Biochemist: The target is EscA, from Pseudomonadota, and the binder is a nanobody, numbered straight along its chain.
Target sequence: MTEQDDLATLHGFFNQGGTLQALMNIAPDDLDHVYSYACQLFDAEDYAGAKRFYLLLTRLSHWQYEYWLSLGLCCQRLEEHEQAVSCFGQAGLLRLDDPQPAYLAGLSYRQIGQTALAAKAFSAALKWCAARPQHQAIKEEILRQLTPLTEETHP
Starting nanobody: QVQLVESGGRLVQTGGSLRLSCAASGDISDILIMGWFRQAPGKEREFVAAIFLVPGSTYYADSVAGRFTISRDNAKNTVALQMNSLKPEDTAIYYCAALSLDDDEQLEIYWGQGTQVTVSS
Every structure here, and every effect on binding, is computed from models; nothing has been measured in the laboratory. The incumbent is the best design so far, at first the starting one. The first step makes three swaps in CDR2: phenylalanine 52 to tryptophan, proline 55 to leucine and serine 57 to lysine. What happens?

Structural biologist: The modelled interaction gets weaker, so the incumbent stays. Phe52 packs against the target's Val34, Leu56 and Leu60; Trp52 keeps the first two and loses Leu60. Leu55 rests on Tyr37, as Pro55 did. Lys57 gains a salt bridge with the target's Asp30, where Ser57 only grazed His33 and Val34. Elsewhere, the binder's Ile33 loses Leu56, Tyr59 loses Ile26 and Ile109 loses Gln16. Perhaps the new charge pair doesn't repay that scattered loss of packing, but three swaps together leave no single culprit.

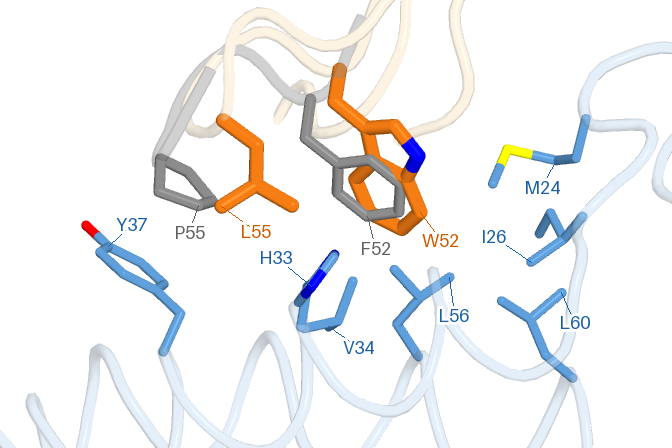
Close-up of the binder's phenylalanine 52 to tryptophan and proline 55 to leucine, with old side chains gray, new ones orange, and the target's Met24, Ile26, His33, Val34, Tyr37, Leu56 and Leu60 blue. Here and below, any dashes link polar atoms that lie close in one sampled model; the text goes by what most predictions agree on, which may be fewer bonds.

Biochemist: Next, aspartate 30 in CDR1 to leucine, with serine 57 to lysine again. How does the pair do?

Structural biologist: It is predicted to bind far more weakly, and the incumbent holds. The model no longer settles on a reliable placement for the binder, so there are no new contacts to read. Before the swap, the backbone of the binder's Asp30 hydrogen-bonds to the target's Arg52. Leucine also removes a negative charge close to that positive arginine, which may contribute, though the pair isn't separated.

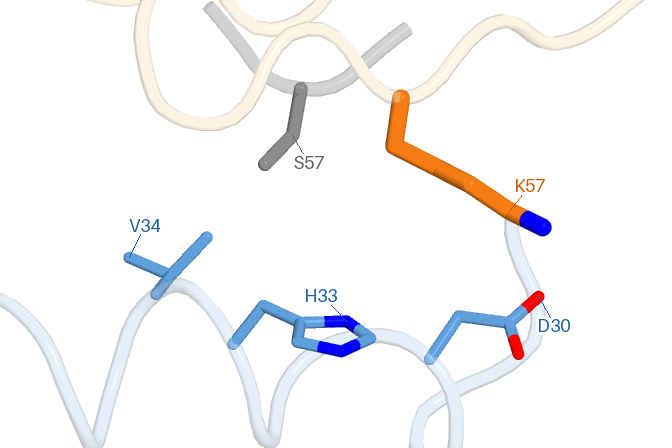
Close-up of the binder's serine 57 to lysine, with the target's Asp30, His33 and Val34.

Biochemist: Now leucine 32 in CDR1 to isoleucine, and leucine 107 in CDR3 to proline?

Structural biologist: A large loss: the modelled interaction gets much weaker and the design is dropped. Again the binder has no dependable position on the target. In the incumbent, Leu32 packs against Leu56, and Leu107 against Leu56 and Arg59. Proline stiffens the backbone and is smaller than leucine, so it may disturb CDR3, but the isoleucine came along too and can't be cleared.

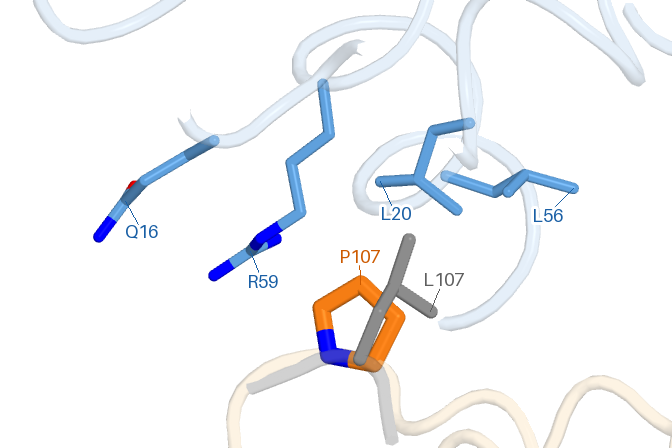
Close-up of the binder's leucine 107 to proline, with the target's Gln16, Leu20, Leu56 and Arg59.

Biochemist: The next step touches three loops: leucine 32 to valine in CDR1, phenylalanine 52 to leucine in CDR2, and isoleucine 109 to threonine in CDR3.

Structural biologist: Binding is predicted to be far weaker, so nothing is carried forward. The incumbent's Leu32 sits on Leu56, Phe52 covers Val34, Leu56 and Leu60, and Ile109 packs on Gln16. With the swaps, the modelled position becomes unreliable. All three trim hydrophobic bulk, and threonine adds polarity; a thinner greasy surface is the likely common thread, with the shares unknown.

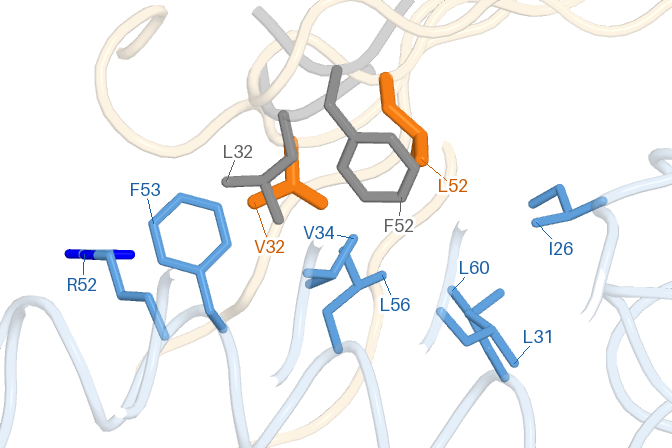
Close-up of the binder's phenylalanine 52 to leucine and leucine 32 to valine, with the target's Ile26, Leu31, Val34, Arg52, Phe53, Leu56 and Leu60.

Biochemist: Take serine 29 to glutamate and leucine 32 to phenylalanine, both in CDR1, plus proline 55 to leucine in CDR2.

Structural biologist: This one is predicted to bind far more tightly, and it becomes the incumbent. Phe32 keeps Leu56 and adds the target's Arg52 and Phe53. Leu55 trades Tyr37 for Asp30, His33 and Val34. Residue 29 goes from grazing Arg52 to a hydrogen bond with it, made by the binder's backbone rather than the glutamate side chain. The binder also shifts: Ser57 and Tyr59 gain hydrogen bonds to Asp30 and Leu107 reaches Leu60, while Ile33 loses Leu56, Phe47 loses Leu23 and Phe52 loses Leu60. The broad aromatic ring at 32 plausibly helps, but the three gains aren't separable.

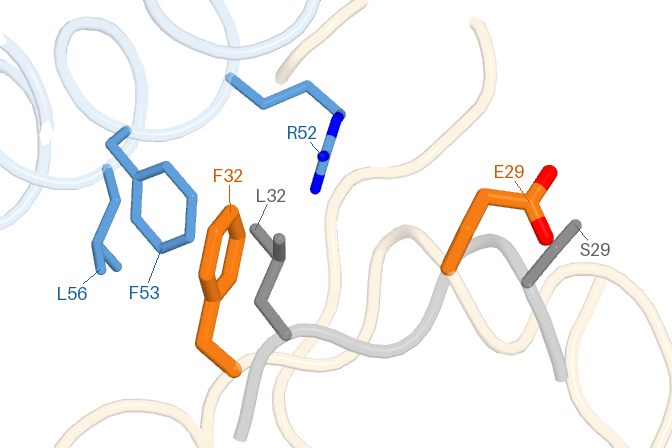
Close-up of the binder's leucine 32 to phenylalanine and serine 29 to glutamate, with the target's Arg52, Phe53 and Leu56.

Biochemist: On that design, tyrosine 59 in CDR2 to glutamine and leucine 107 in CDR3 to threonine?

Structural biologist: The modelled interaction becomes far weaker, and the incumbent stays. Tyr59 had packed on Ile26 and hydrogen-bonded to Asp30; Leu107 had packed on Leu56, Arg59 and Leu60. Afterwards the binder can't be placed with confidence. One swap removes an aromatic ring and the other puts a small polar side chain among leucines, so lost hydrophobic contact is a reasonable inference for the pair.

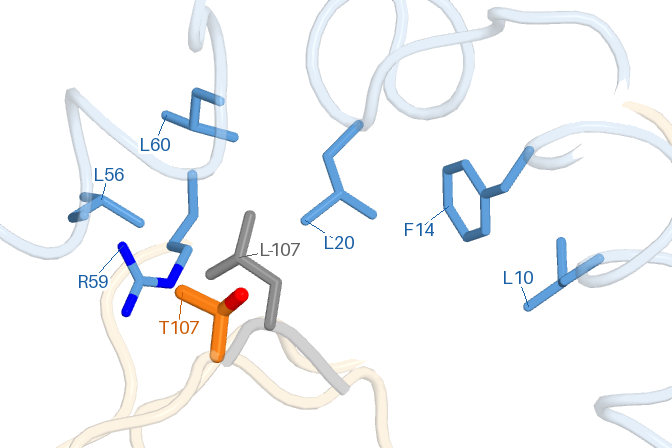
Close-up of the binder's leucine 107 to threonine, with the target's Leu10, Phe14, Leu20, Leu56, Arg59 and Leu60.

Biochemist: What about leucine 55 in CDR2 to phenylalanine, with leucine 101 to isoleucine and isoleucine 109 to leucine in CDR3?

Structural biologist: Much weaker, by prediction, and rejected. Phe55 keeps His33 and Val34 and swaps Asp30 for Tyr37. Ile101 merely brushes Leu55 and Leu56, whereas Leu101 packed on Arg52 and Leu55. Leu109 moves from Thr19 to Leu20. Tyr59 gains packing on Asp30, but Leu107 loses Leu56. Isoleucine's different shape may fit poorly at 101, yet the contacts alone don't account for so large a drop.

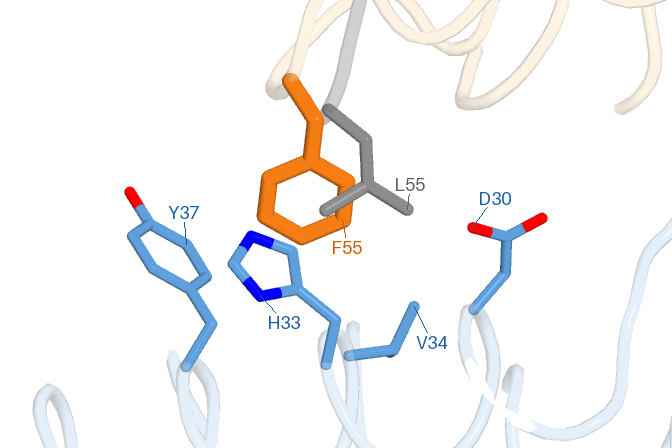
Close-up of the binder's leucine 55 to phenylalanine, with the target's Asp30, His33, Val34 and Tyr37.

Biochemist: Next come valine 54 in CDR2 to alanine, and in CDR3 aspartate 103 to glutamate and glutamine 106 to glutamate.

Structural biologist: Predicted binding is essentially unchanged, so the incumbent is kept. Ala54 still packs on the target's Tyr37 and Phe53. Residue 103 has no lasting contact either way. Glu106 forms a salt bridge with Arg59, which Gln106 only grazed, while Leu55 loses Val34. Opposite charges pair at 106, but that bridge may be worth little overall.

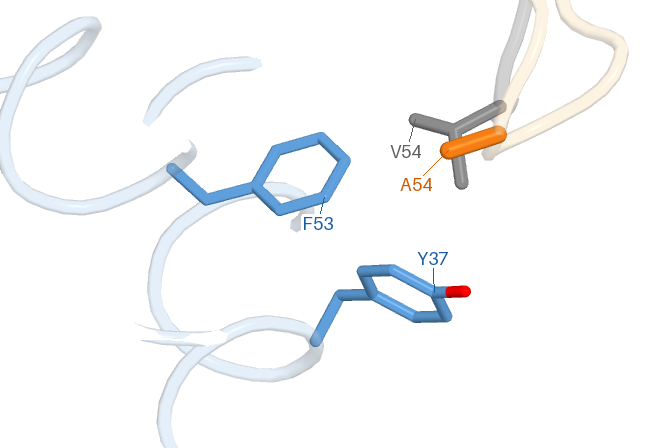
Close-up of the binder's valine 54 to alanine, with the target's Tyr37 and Phe53.

Biochemist: Try isoleucine 33 in CDR1 to serine, with phenylalanine 52 to leucine and tyrosine 59 to phenylalanine in CDR2.

Structural biologist: The design is predicted to bind more weakly and goes no further. Ser33 now packs on Leu23 and its side chain hydrogen-bonds to that residue's backbone. Leu52, however, touches only Met24, where Phe52 covered Ile26, Val34 and Leu56. Phe59 packs on Asn25, giving up Ile26 and the hydrogen bond to Asp30. The binder shifts, Leu99 gains Met24, and Ser57 loses its hydrogen bond to Asp30. Phenylalanine has no hydroxyl, which may explain the lost bond at 59, though not how much it costs.

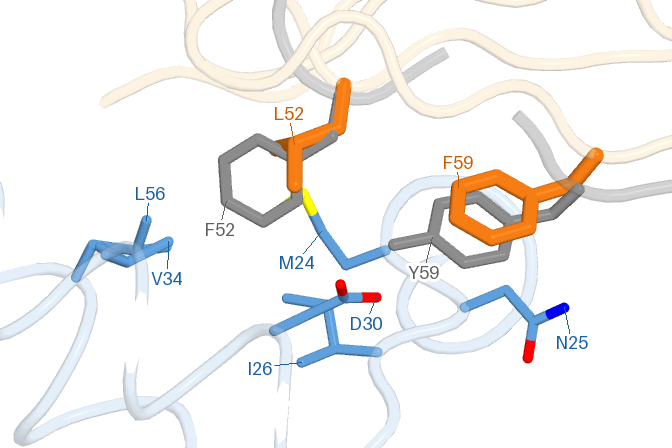
Close-up of the binder's phenylalanine 52 to leucine and tyrosine 59 to phenylalanine, with the target's Met24, Asn25, Ile26, Asp30, Val34 and Leu56.

Biochemist: Now valine 54 to alanine returns, paired with tyrosine 59 to histidine, both in CDR2.

Structural biologist: The modelled interaction gets stronger, and this pair joins the incumbent. His59 keeps the hydrogen bond to Asp30, packs on Asp30 and Asn25, and leaves Ile26. Ala54 holds Tyr37 and Phe53 as valine did. The binder resettles: Ile33, Phe37 and Phe47 all reach Met24, while Phe37 loses Thr19, Phe52 loses Leu56 and Leu55 loses Asp30. Histidine is polar and can carry positive charge, so it may suit the acidic Asp30, but the gain belongs to the pair.

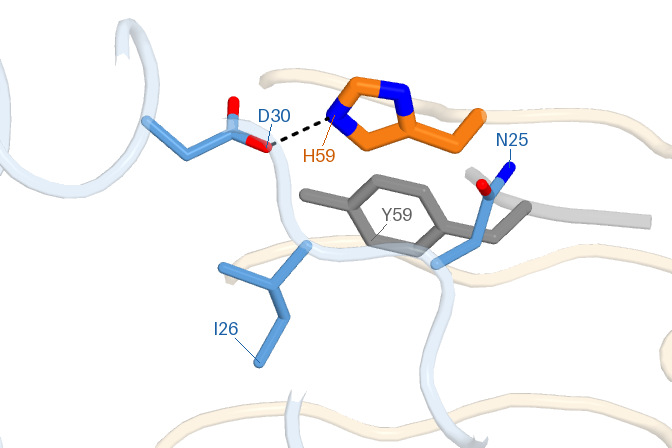
Close-up of the binder's tyrosine 59 to histidine, with the target's Asn25, Ile26 and Asp30.

Biochemist: Phenylalanine 52 to tryptophan and serine 57 to lysine were both in the first step. What do they do together on this incumbent?

Structural biologist: Here they are predicted to bind more tightly, and both are carried forward. Trp52 keeps Ile26, Asp30 and Val34, and adds Leu56 plus a hydrogen bond to Asp30. Lys57 forms salt bridges with Asp29 and Asp30, where serine only grazed Asp30. A positive side chain facing two acids is a plausible source of gain, as is the larger aromatic at 52; the step doesn't divide the credit. The surrounding sequence differs from the first step, so context seems to matter.

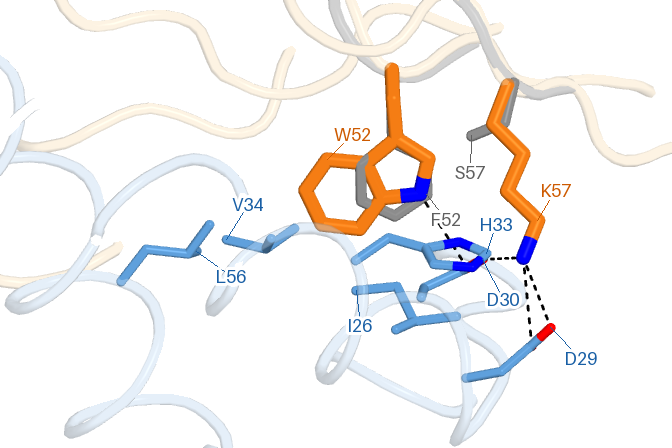
Close-up of the binder's phenylalanine 52 to tryptophan and serine 57 to lysine, with the target's Ile26, Asp29, Asp30, His33, Val34 and Leu56.

Biochemist: Then phenylalanine 32 in CDR1 to leucine, with leucine 101 to valine and isoleucine 109 to threonine in CDR3?

Structural biologist: Predicted binding falls sharply, so the incumbent remains. Leu32 still touches Arg52, Phe53 and Leu56, and Val101 still touches Arg52 and Leu55. The clearest change is at 109: isoleucine packed on Leu20, Leu23 and Met24, while threonine sits on Thr19. The binder shifts, with Ile33 losing Ile26 and Met24, and Phe37 trading Met24 for Thr19. Leu99 gains Leu23 and Glu105 gains packing on Lys51. A small polar side chain probably suits that greasy patch badly, though all three swaps reduce bulk.

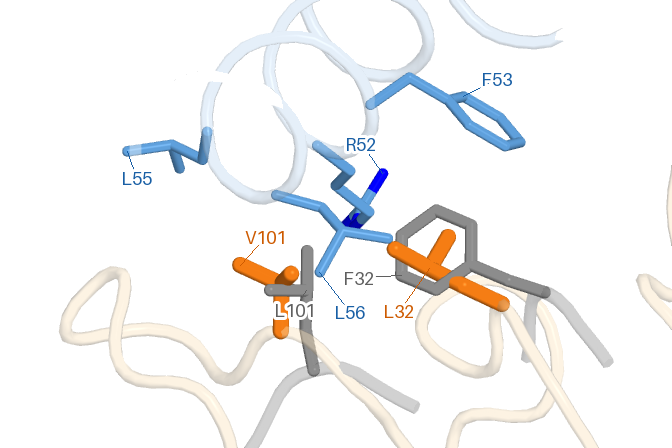
Close-up of the binder's phenylalanine 32 to leucine and leucine 101 to valine, with the target's Arg52, Phe53, Leu55 and Leu56.

Biochemist: Consider aspartate 30 in CDR1 to glutamate, with leucine 99 to phenylalanine and isoleucine 109 to valine in CDR3.

Structural biologist: The modelled interaction weakens, and the swaps are set aside. Glu30 gains a salt bridge with the target's Arg52, and its backbone hydrogen-bonds there too. Phe99 keeps Leu20 but exchanges Met24 for Leu56 and Leu60. Val109 only skims Leu20, having lost Leu23 and Met24. Valine is smaller than isoleucine, so thinner packing at 109 may outweigh the new charge pair, but that remains a guess.

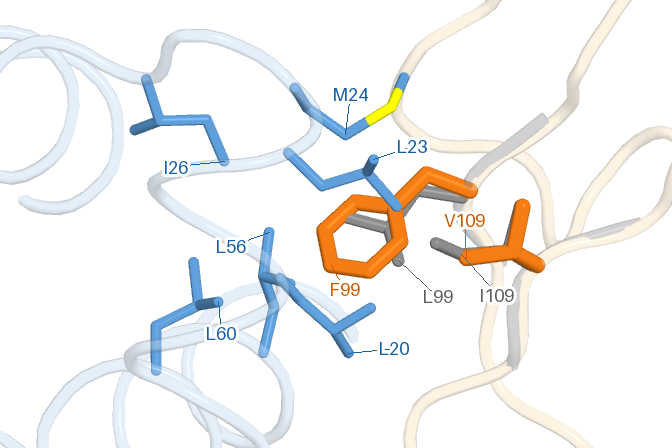
Close-up of the binder's leucine 99 to phenylalanine and isoleucine 109 to valine, with the target's Leu20, Leu23, Met24, Ile26, Leu56 and Leu60.

Biochemist: Next, alanine 54 to leucine and histidine 59 to serine in CDR2, with glutamine 106 to aspartate in CDR3.

Structural biologist: Weaker again in the model, and not adopted. Leu54 keeps Tyr37 and Phe53 and adds Val34; Asp106 gains a salt bridge with Arg59. Ser59, though, has no lasting contact, so histidine's packing and hydrogen bond to Asp30 vanish. As the binder shifts, Phe47 gains Leu23, Leu55 gains Asp30 and Lys57 hydrogen-bonds to the backbone of Asn25, but Ile33 loses Ile26 and Phe37 loses Leu23 and Met24. Serine may simply be too small to reach at 59.

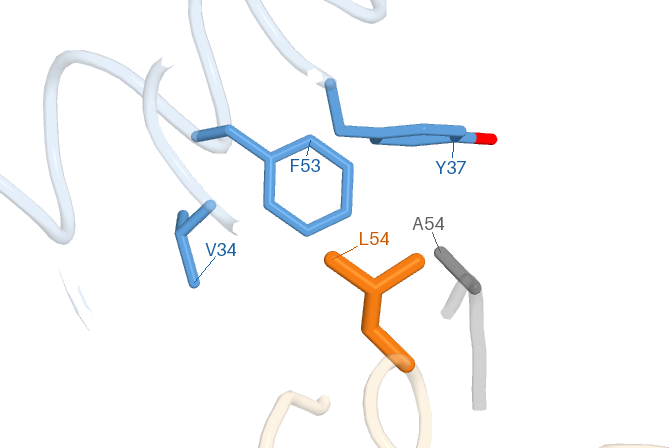
Close-up of the binder's alanine 54 to leucine, with the target's Val34, Tyr37 and Phe53.

Biochemist: Two CDR3 swaps now: glutamate 105 to threonine and isoleucine 109 to tyrosine.

Structural biologist: This design is predicted to bind more weakly, leaving the incumbent in place. Thr105 loses the salt bridge with Lys51 and the hydrogen bond to Gln83. It keeps Leu55 and the backbone hydrogen bond to Arg59, and adds a side-chain one. Tyr109 keeps Leu20 and Met24, drops Leu23, and hydrogen-bonds to the backbone of Leu20. Nearby, Leu101 loses Arg52 and Leu107 loses Leu20 and Leu56. Threonine has no charge to pair with Lys51, a likely part of the cost.

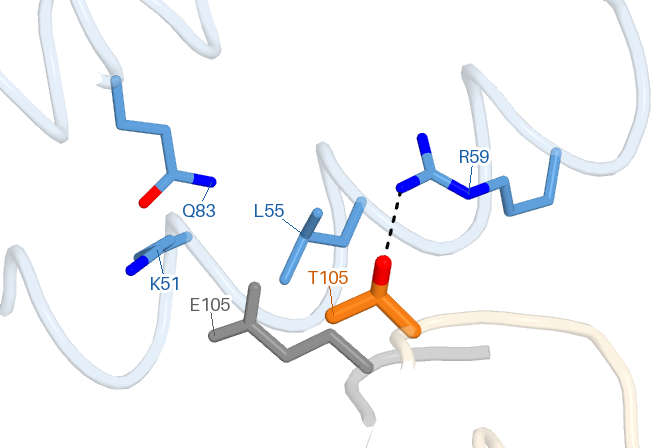
Close-up of the binder's glutamate 105 to threonine, with the target's Lys51, Leu55, Arg59 and Gln83.

Biochemist: What if lysine 57 in CDR2 goes back to serine while glutamine 106 in CDR3 becomes glutamate?

Structural biologist: There is no clear change in predicted binding, and the incumbent stands. Ser57 only grazes Asp30, so the salt bridges with Asp29 and Asp30 disappear. Glu106 gains one with Arg59. One charge pairing may offset the other, or both may count for little; this step can't tell.

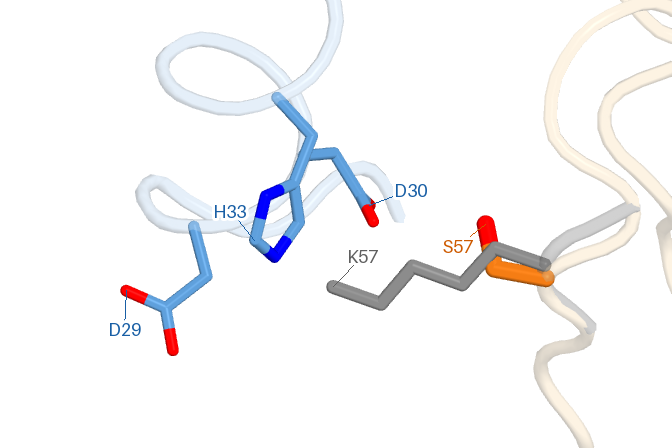
Close-up of the binder's lysine 57 to serine, with the target's Asp29, Asp30 and His33.

Biochemist: And leucine 99 to methionine with leucine 101 to isoleucine, both in CDR3?

Structural biologist: The modelled interaction gets weaker, so both leucines are kept. Met99 packs on Leu60 in place of Leu20 and Met24. Ile101 only brushes Leu55 and Leu56, losing its firm hold on Arg52 and Leu55. Both replacements are hydrophobic, so shape rather than greasiness may be the issue.

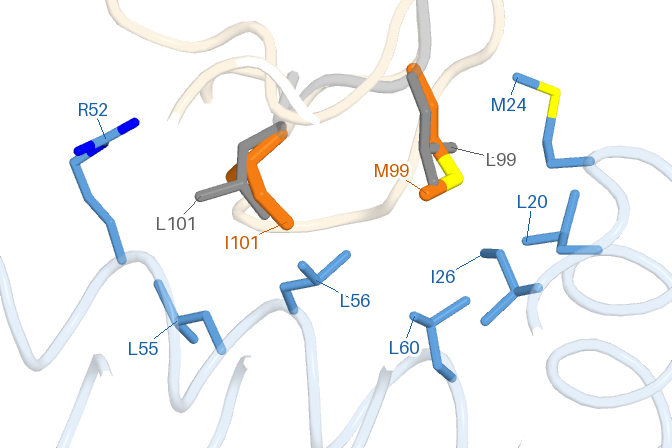
Close-up of the binder's leucine 99 to methionine and leucine 101 to isoleucine, with the target's Leu20, Met24, Ile26, Arg52, Leu55, Leu56 and Leu60.

Biochemist: This step takes isoleucine 28 in CDR1 to threonine, and in CDR2 leucine 55 to isoleucine and histidine 59 to tyrosine.

Structural biologist: A large drop in predicted binding, and the incumbent is unchanged. Residue 28 has no lasting target contact before or after. Ile55 barely meets His33, whereas Leu55 packed on His33, Val34 and Tyr37. Tyr59 keeps both the packing and the hydrogen bond to Asp30. Phe47 loses Met24 and Asn25, and Trp52 loses its hydrogen bond to Asp30. Isoleucine's shape may suit 55 poorly, though the swaps came together.

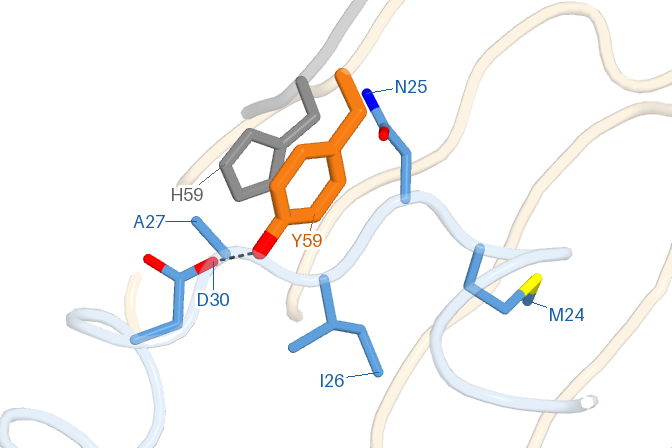
Close-up of the binder's histidine 59 to tyrosine, with the target's Met24, Asn25, Ile26, Ala27 and Asp30.

Biochemist: That was the last step. Which design stands as the overall best?

Structural biologist: The one completed by tryptophan 52 and lysine 57. It also carries glutamate 29, phenylalanine 32, alanine 54, leucine 55 and histidine 59, and is predicted to bind far more tightly than the starting design.
Final nanobody: QVQLVESGGRLVQTGGSLRLSCAASGDIEDIFIMGWFRQAPGKEREFVAAIWLALGKTHYADSVAGRFTISRDNAKNTVALQMNSLKPEDTAIYYCAALSLDDDEQLEIYWGQGTQVTVSS

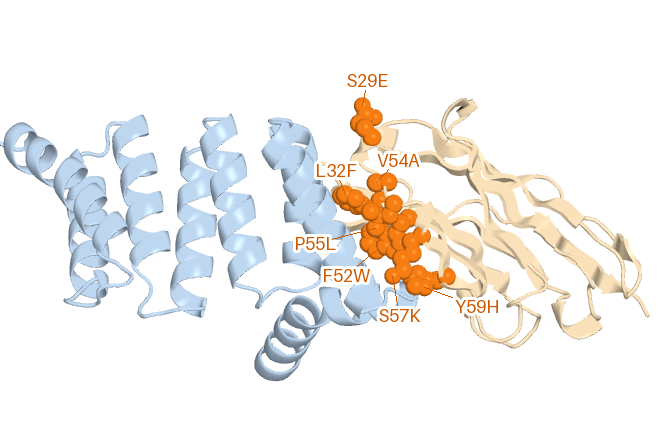
The whole final complex, target pale blue and binder pale orange, with the side chains that differ from the start as orange spheres.

Biochemist: So what does this target want from a binder?

Structural biologist: The predictions favor a broad hydrophobic surface with charge matched at its edges. In CDR1, they favor phenylalanine at 32, over Arg52, Phe53 and Leu56; designs with leucine, isoleucine or valine there fare worse, always alongside other swaps. Aspartate 30 is best kept, since leucine and glutamate both appear in weaker designs.

In CDR2, a large aromatic suits 52, and leucine there is best avoided. Leucine suits 55 in the final setting, though it didn't rescue the first step; phenylalanine and isoleucine there accompany large losses. Small alanine is enough at 54. Position 59 wants a side chain that can both pack near Asp30 and hydrogen-bond to it, with histidine the favored choice. Lysine at 57 matches Asp29 and Asp30, but its separate value is unproven.

In CDR3, the predictions favor leucine at 99, 101 and 107, and isoleucine at 109 against Leu20, Leu23 and Met24. Threonine or proline at 107, and threonine at 109, are poor bets. Glutamate 105 is worth keeping for Lys51 and Gln83. An acid at 106 can pair with Arg59, yet no design carrying one improves. The broader caution is that a new salt bridge doesn't reliably pay for lost packing, and most of these lessons come from swaps made together.